Target, an AraC family transcriptional regulator from an unclassified *Pseudoxanthomonas*: MTTSLALVPRTSLLPYFLTPETAPAQQAAVAGLAPWQANSVVRMMLSQLAARISTTALARECGLSRGHFSRAFKQTFGLPPHSWRHVQRIALAKTMLAEDRHALTDIAAQCGFSDQAHFTRAFKADTGTTPLAWRRQAMTATLSVNAKDVRTAMPSSYA
Starting nanobody, numbered sequentially along the chain: QVQLQESGGGLVQPGGSLRLSCAASGDTLHVFIVGWYRQAPGHQRELVAVKFSDFGPLYTESVKGRFTISRDNARKMVYLQMNSLKPEDTAVYYCNALAFTFQGGRVSLDDYWGQGTQVTVSS

Structure prediction before any mutation:
Amino acid sequence: MTTSLALVPRTSLLPYFLTPETAPAQQAAVAGLAPWQANSVVRMMLSQLAARISTTALARECGLSRGHFSRAFKQTFGLPPHSWRHVQRIALAKTMLAEDRHALTDIAAQCGFSDQAHFTRAFKADTGTTPLAWRRQAMTATLSVNAKDVRTAMPSSYA
Amino acid sequence: QVQLQESGGGLVQPGGSLRLSCAASGDTLHVFIVGWYRQAPGHQRELVAVKFSDFGPLYTESVKGRFTISRDNARKMVYLQMNSLKPEDTAVYYCNALAFTFQGGRVSLDDYWGQGTQVTVSS
């Protein structure tokens, strides 16, 4: 197994203009993002989960107006940009909650929530349960699946 | 630390098929993007196909309908099925993943790249 070499560009991938050079003013379905646009904007959004990134900045990354970008993003991903980013924050939080070594305050901060209370409300709104309860259910399910294996990965409870 | 290793490249005649594989090892918290890129001699690396965790796949126009990216999460594998190969598909193909990892008490978002596998389409 070999690690990626430093001489391989990490972020200098060249964009392709796969969208039409001039789109007609048609009332047909809105074209989605080109693959390079989708790849670039998603990487930008994920690299700074905690940071505020304006829709205008995301659109500029794609070479699109703000309105066009918002429609094309939703066509490609099925959600507006801010909603999509929120889904990713919750997905990361679930992964961190399943490991018992992450304090709830750290999960909130690293997933880009303003504080633990905000994280708890958002997580419950999306999943139907609090982060702590969800972690406890994950630990119970793990013990049931691994009846013969003792997992010592107990959640750190800082709630 | 995540490591990626490609395999499945080789010499094939025009119109032929190859399936590239990318094996991932190491611990990740969440993989958001998997992708395939290629670089022909004298050209810059270009995106071929990309698949997001809940969306996609998306393909560059020159391979759409001929190439299929897929992923087996249980085996930590990413694949690129390449059909109807053309001489212009000749390149080194690289596997890529964008993932969160946990290292030293911190979550980190990083790009991971394989070393590449040569695909040659020639009569």

Every structure and every effect on binding described here is computed by a structure prediction model; none has been measured in a laboratory.

What happens when the first parent, the starting nanobody, takes I33F/F100W, one swap in CDR1 and one in CDR3? The candidate comes out behind in the prediction, so the parent stays. Binder I33 packs against target V42 and R43, while F33 rests on N39 instead. W100 keeps F100's contacts with target L49 and L92 and adds L46 and Q88. The wider tryptophan contact evidently doesn't make up for the rest, perhaps because the bulkier F33 fits less well beside V42. The two swaps can't be separated here.

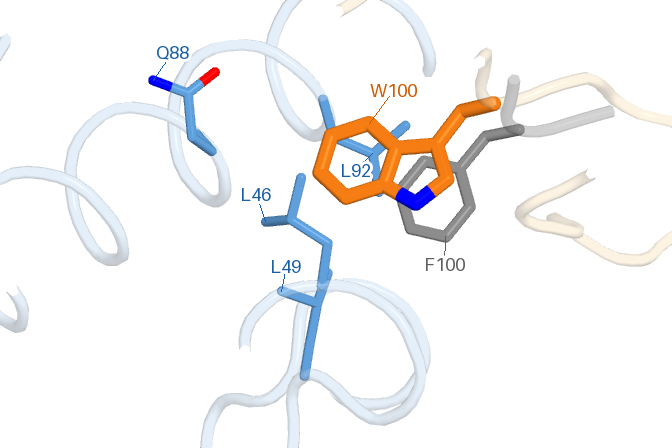
Close-up of F100W with target residues L46, L49, Q88 and L92; the old side chain is gray, the new one orange and the target blue. These views use one predicted model apiece and draw its polar contacts as dashes; the text goes by what most predictions agree on, which may be fewer bonds.

What if the same parent takes H30R/R106T, in CDR1 and CDR3? This pair is predicted to improve binding and becomes the new parent. Binder H30 only grazes target A91 and T95, whereas R30 lies against A91 and L92. At 106, both the old arginine and the new threonine sit at the edge of contact with Q110. The longer side chain at 30 probably helps by covering more of the nonpolar surface, though the share owed to R106T is unknown.

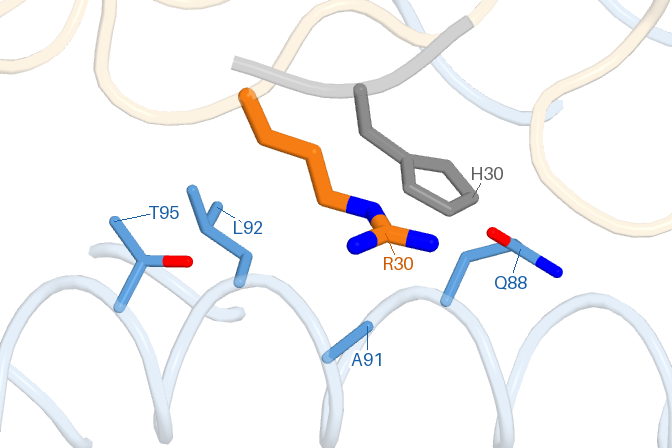
Close-up of H30R with target residues Q88, A91, L92 and T95.

How does the parent respond to L58Y/N96W/V107H, which touches CDR2 once and CDR3 twice? It is expected to be a much weaker binder, and the parent is kept. In the parent, L58 packs on target P35, N96 hydrogen-bonds to R43, and V107 sits against M96 and Q110 while its backbone also bonds to Q110. The model can't place the new candidate reliably, so its contacts explain nothing. A fair inference is that larger side chains at three contact sites are hard to accommodate together, but no single swap can be blamed.

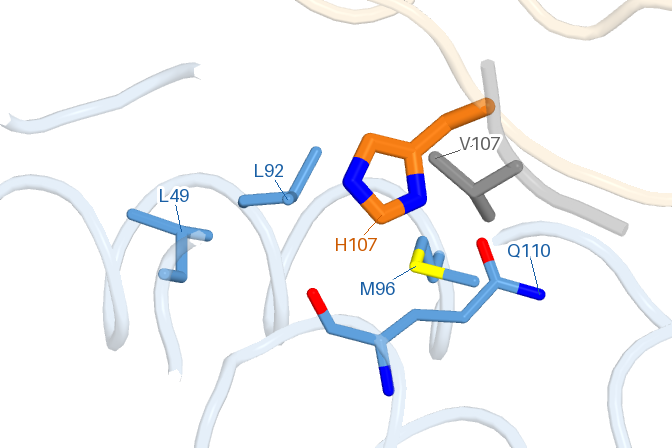
Close-up of V107H with target residues L49, L92, M96 and Q110.

Can F32L/F100W, a CDR1 swap joined to a CDR3 swap, change the picture? The predicted effect is neutral, and the parent stays. L32 still packs on target L46 but gives up F32's contact with Q88. W100 again reaches L46, L49, Q88 and L92. Meanwhile R30 loses L92 and I33 loses R43. Gains and losses may simply cancel.

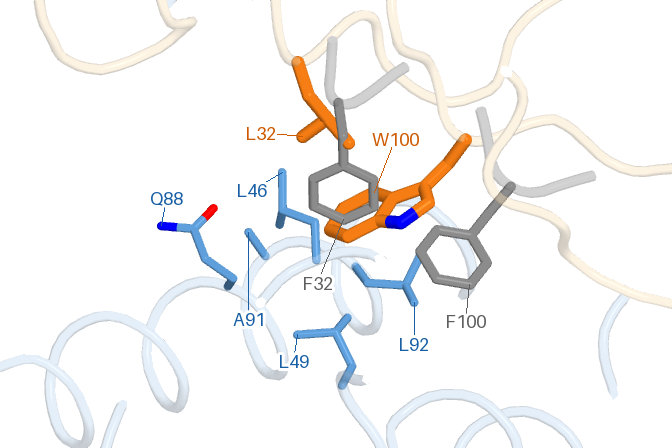
Close-up of F32L and F100W with target residues L46, L49, Q88, A91 and L92.

What does F32K/V50R/V107T do, with one swap in each CDR? It is predicted to destabilize the complex severely, so the parent is retained. K32 trades F32's packing on target L46 and Q88 for a hydrogen bond to Q88. R50 bonds to N39 but also comes close to R43, and T107 keeps only a hydrogen bond to Q110, without V107's packing on M96. New polar contacts are thus no guarantee of a better prediction. Like charges at R50 and R43 are one likely cost, among several changes that can't be untangled.

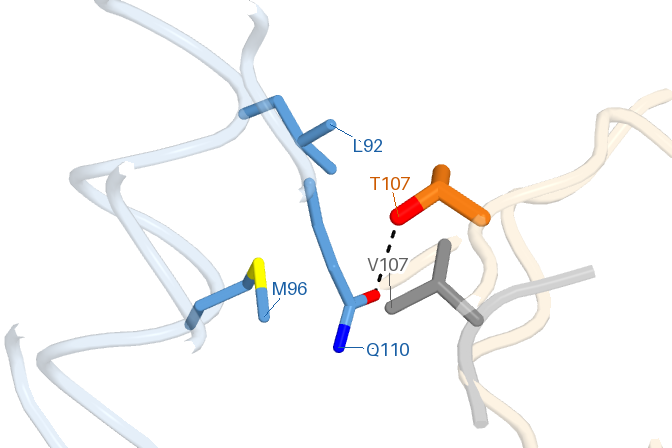
Close-up of V107T with target residues L92, M96 and Q110.

And F32V/F102H/G105S, one swap in CDR1 and two in CDR3? The predicted effect is positive, and this candidate becomes the parent. V32 keeps the packing on target L46 without touching Q88, which R30 now hydrogen-bonds. F102 packs on R101 and H102; H102 in the binder still packs on R101 and adds a hydrogen bond to E99. S105 remains marginal, while the backbone of neighboring G104 bonds to R101. A polar ring at 102 plausibly suits this charged patch better than a purely nonpolar one, but the three swaps arrive together.

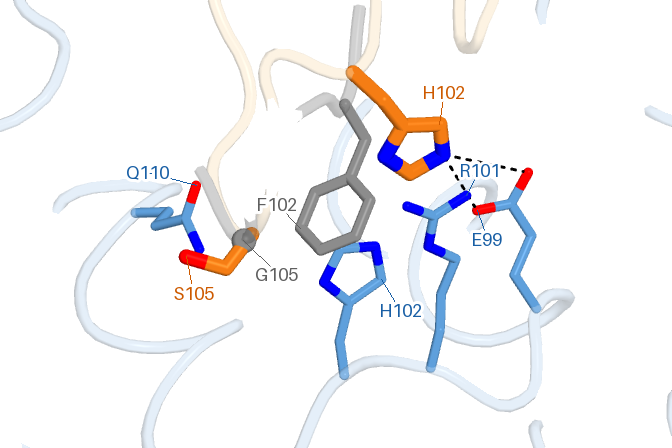
Close-up of F102H and G105S with target residues E99, R101, H102 and Q110.

Suppose the parent now receives V50I/F100K/G104V, in CDR2 and CDR3. Does binding change? The candidate falls far behind in the prediction, and the parent holds. I50 packs on target N39, which V50 barely reaches. K100 keeps L92 and gains a hydrogen bond to Q110, but loses L49. V104's backbone bonds to Q110 rather than R101, and V107 loses both its packing on M96 and its own backbone bond to Q110. Putting a charged lysine where an aromatic ring met leucines is a likely part of the problem, though not a proven one.

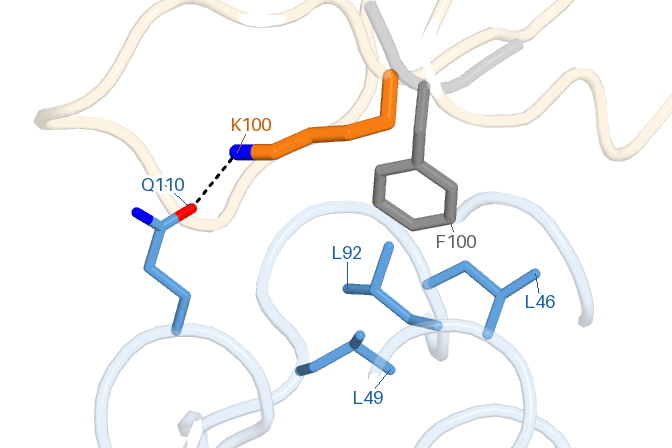
Close-up of F100K with target residues L46, L49, L92 and Q110.

What about T28V/I33G in CDR1 with T106S in CDR3? The trio is predicted to impair binding, leaving the parent in place. V28 finds a new partner in target F17, but G33 has no side chain with which to replace I33's packing on V42 and R43. S106, like T106, only skirts Q110. The pose also moves, and F52 loses A38 and F77. Lost nonpolar contact is the simplest explanation, with the cause shared among the swaps.

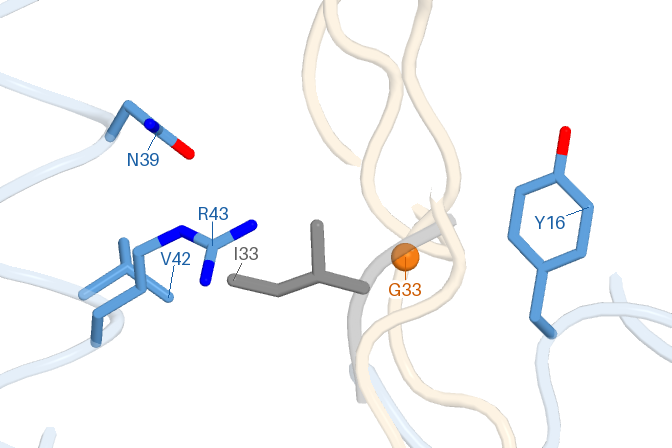
Close-up of I33G with target residues Y16, N39, V42 and R43.

Does I33S/F55Y/F100W, with one swap in each CDR, alter the prediction? It is predicted to stabilize the complex, and it becomes the parent. S33 merely brushes target R43, and N96's hydrogen bond to R43 disappears. On the other side of the ledger, F55 packs on T76 and F77 while Y55 packs on F77 and W84, and W100 adds L46 to the L49 and L92 contacts made by F100. The extra aromatic contact may outweigh what is lost around R43. Since F100W also occurs in candidates that bring no gain, it can't claim the credit alone.

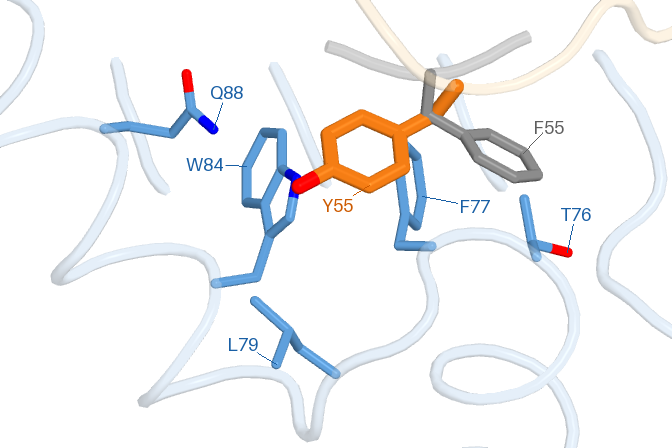
Close-up of F55Y with target residues T76, F77, L79, W84 and Q88.

Is there a difference when T28I in CDR1 joins W100Y in CDR3? Predicted binding is essentially unchanged, so the parent stays. Neither T28 nor I28 has a lasting contact with the target. Y100 holds on to target L92 but gives up L46 and L49, while L29 picks up T95 and E99. The smaller aromatic ring seems tolerable, perhaps because those new contacts compensate.

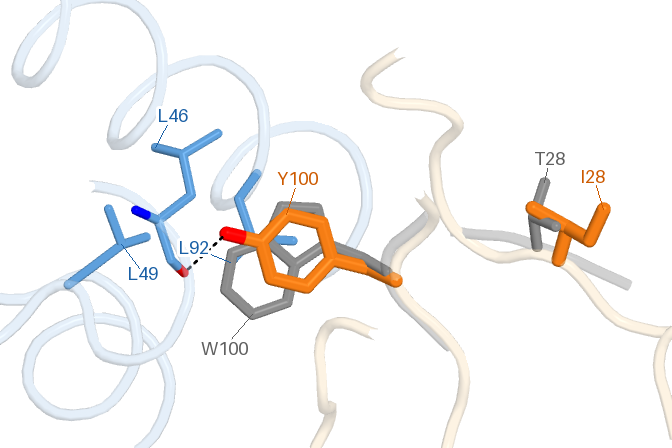
Close-up of T28I and W100Y with target residues L46, L49 and L92.

What follows from R30I/G104S, in CDR1 and CDR3? The candidate lands level with the parent in the prediction and isn't carried forward. R30 packs on target A91; I30 covers A91, L92 and T95. S104, however, lacks the backbone hydrogen bond that G104 makes to R101. More nonpolar contact at one end may be offset by the lost bond at the other.

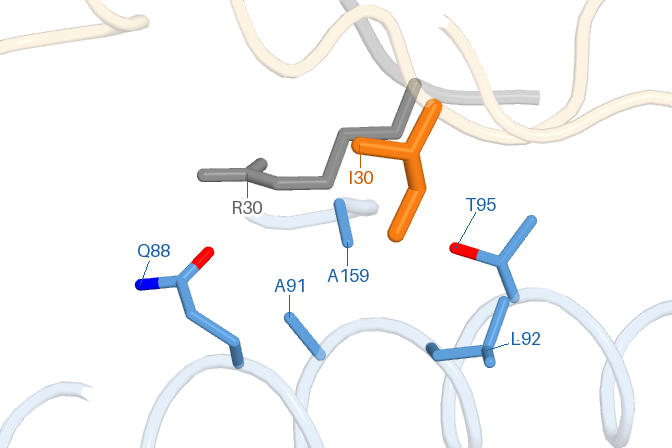
Close-up of R30I with target residues Q88, A91, L92, T95 and A159.

How does T28I/P57A/H102R fare, with a swap in every CDR? No real change is predicted, and the parent remains. Positions 28 and 57 have no steady target contact before or after. Binder H102 hydrogen-bonds to target E99 and packs on R101 and H102; R102 forms a salt bridge with E99 but also sits near R101. Attraction to the acid and repulsion from the arginine may balance out.

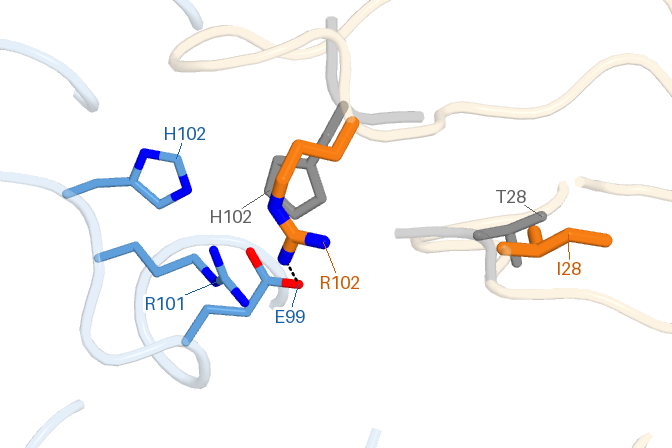
Close-up of T28I and H102R with target residues E99, R101 and H102.

What if Y55L/Y59E in CDR2 combine with L98F in CDR3? The predicted effect is again close to nil, and the parent is kept. L55 packs on target F77 but not W84, as Y55 does. E59 stays as marginal beside P35 as Y59 was, and F98 adds V42 to L98's contact with R43. The larger ring at 98 may make up for the smaller side chain at 55.

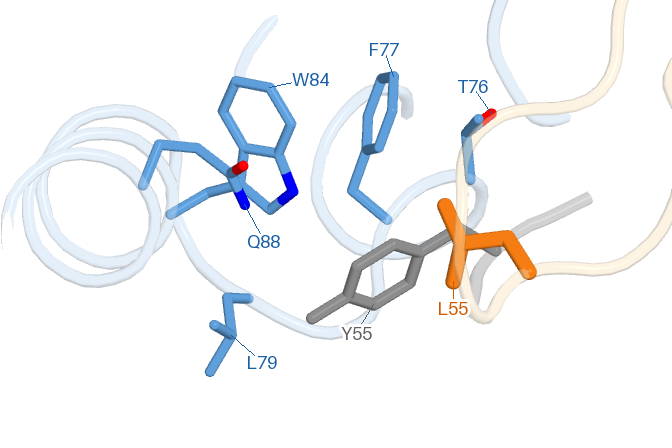
Close-up of Y55L with target residues T76, F77, L79, W84 and Q88.

Does it matter if L29I in CDR1 accompanies Y55F/Y59F in CDR2? Hardly, according to the prediction, and the parent stands. I29 packs on target T95, which L29 only grazes. F55 keeps both F77 and W84, and F59 stays at the fringe near P35. With the aromatic contacts preserved, the tyrosine hydroxyls appear to matter little.

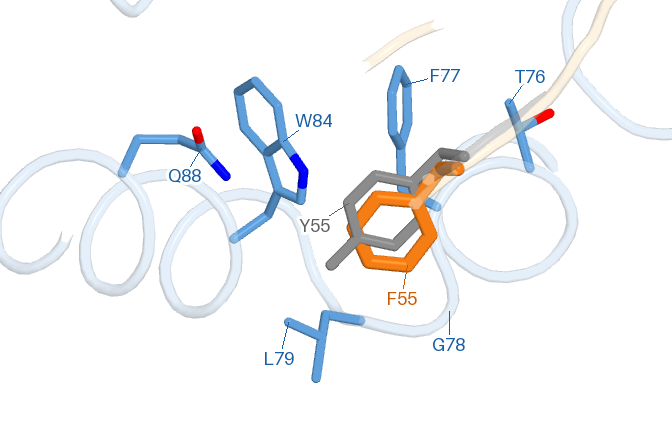
Close-up of Y55F with target residues T76, F77, G78, L79, W84 and Q88.

And S105G/T106G, two neighbors in CDR3? This candidate is expected to bind about as well as the parent, which is therefore retained. S105 barely meets target H102 and Q110, and G105 meets nothing steadily. T106 packs on Q110, while G106 only grazes it. These side chains probably contribute little, since removing both costs nothing noticeable in the prediction.

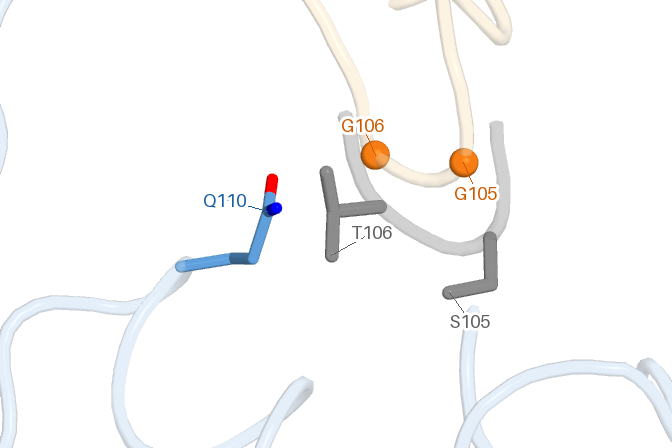
Close-up of S105G and T106G with target residue Q110.

The overall best is thus the candidate made by I33S/F55Y/F100W, predicted to be a far stronger binder than the starting nanobody. Its sequence: QVQLQESGGGLVQPGGSLRLSCAASGDTLRVVSVGWYRQAPGHQRELVAVKFSDYGPLYTESVKGRFTISRDNARKMVYLQMNSLKPEDTAVYYCNALAWTHQGSTVSLDDYWGQGTQVTVSS

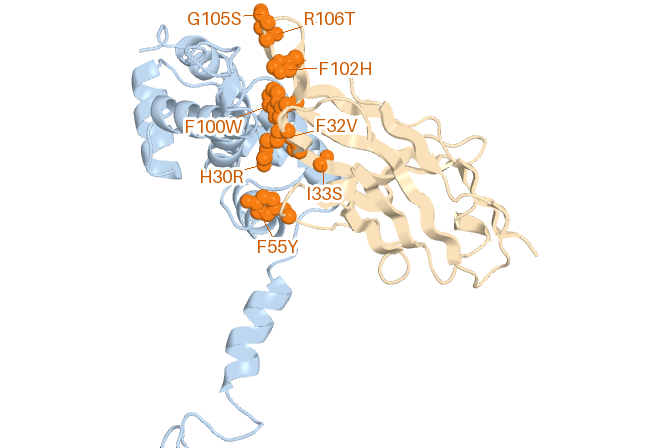
The whole final complex, with the target pale blue, the binder pale orange and the side chains that differ from the start shown as orange spheres.

What do the predictions favor against this target? Above all, nonpolar and aromatic side chains over its greasy helical surface. Position 100 meets L46, L49 and L92 and accepts F, W or Y, while the set containing lysine does badly. Position 32 wants a nonpolar side chain against L46, with valine in the best design. Position 55 suits an aromatic ring on F77 and W84, though leucine is tolerated in combination. F52 and L58 supply further packing around P35, N39 and F77.

Polar groups belong at the rim. At 102, histidine or arginine can engage E99, and D111 pairs with R43. Position 30 tolerates arginine or isoleucine beside A91. V107 is best left alone, since both sets that replace it fare very poorly, although neither isolates it. Avoid adding positive charge near R43, and be wary of bulk at 33, where serine appears in the best design but phenylalanine and glycine appear in weaker ones. Because most swaps arrive in groups, these are leanings to test one at a time.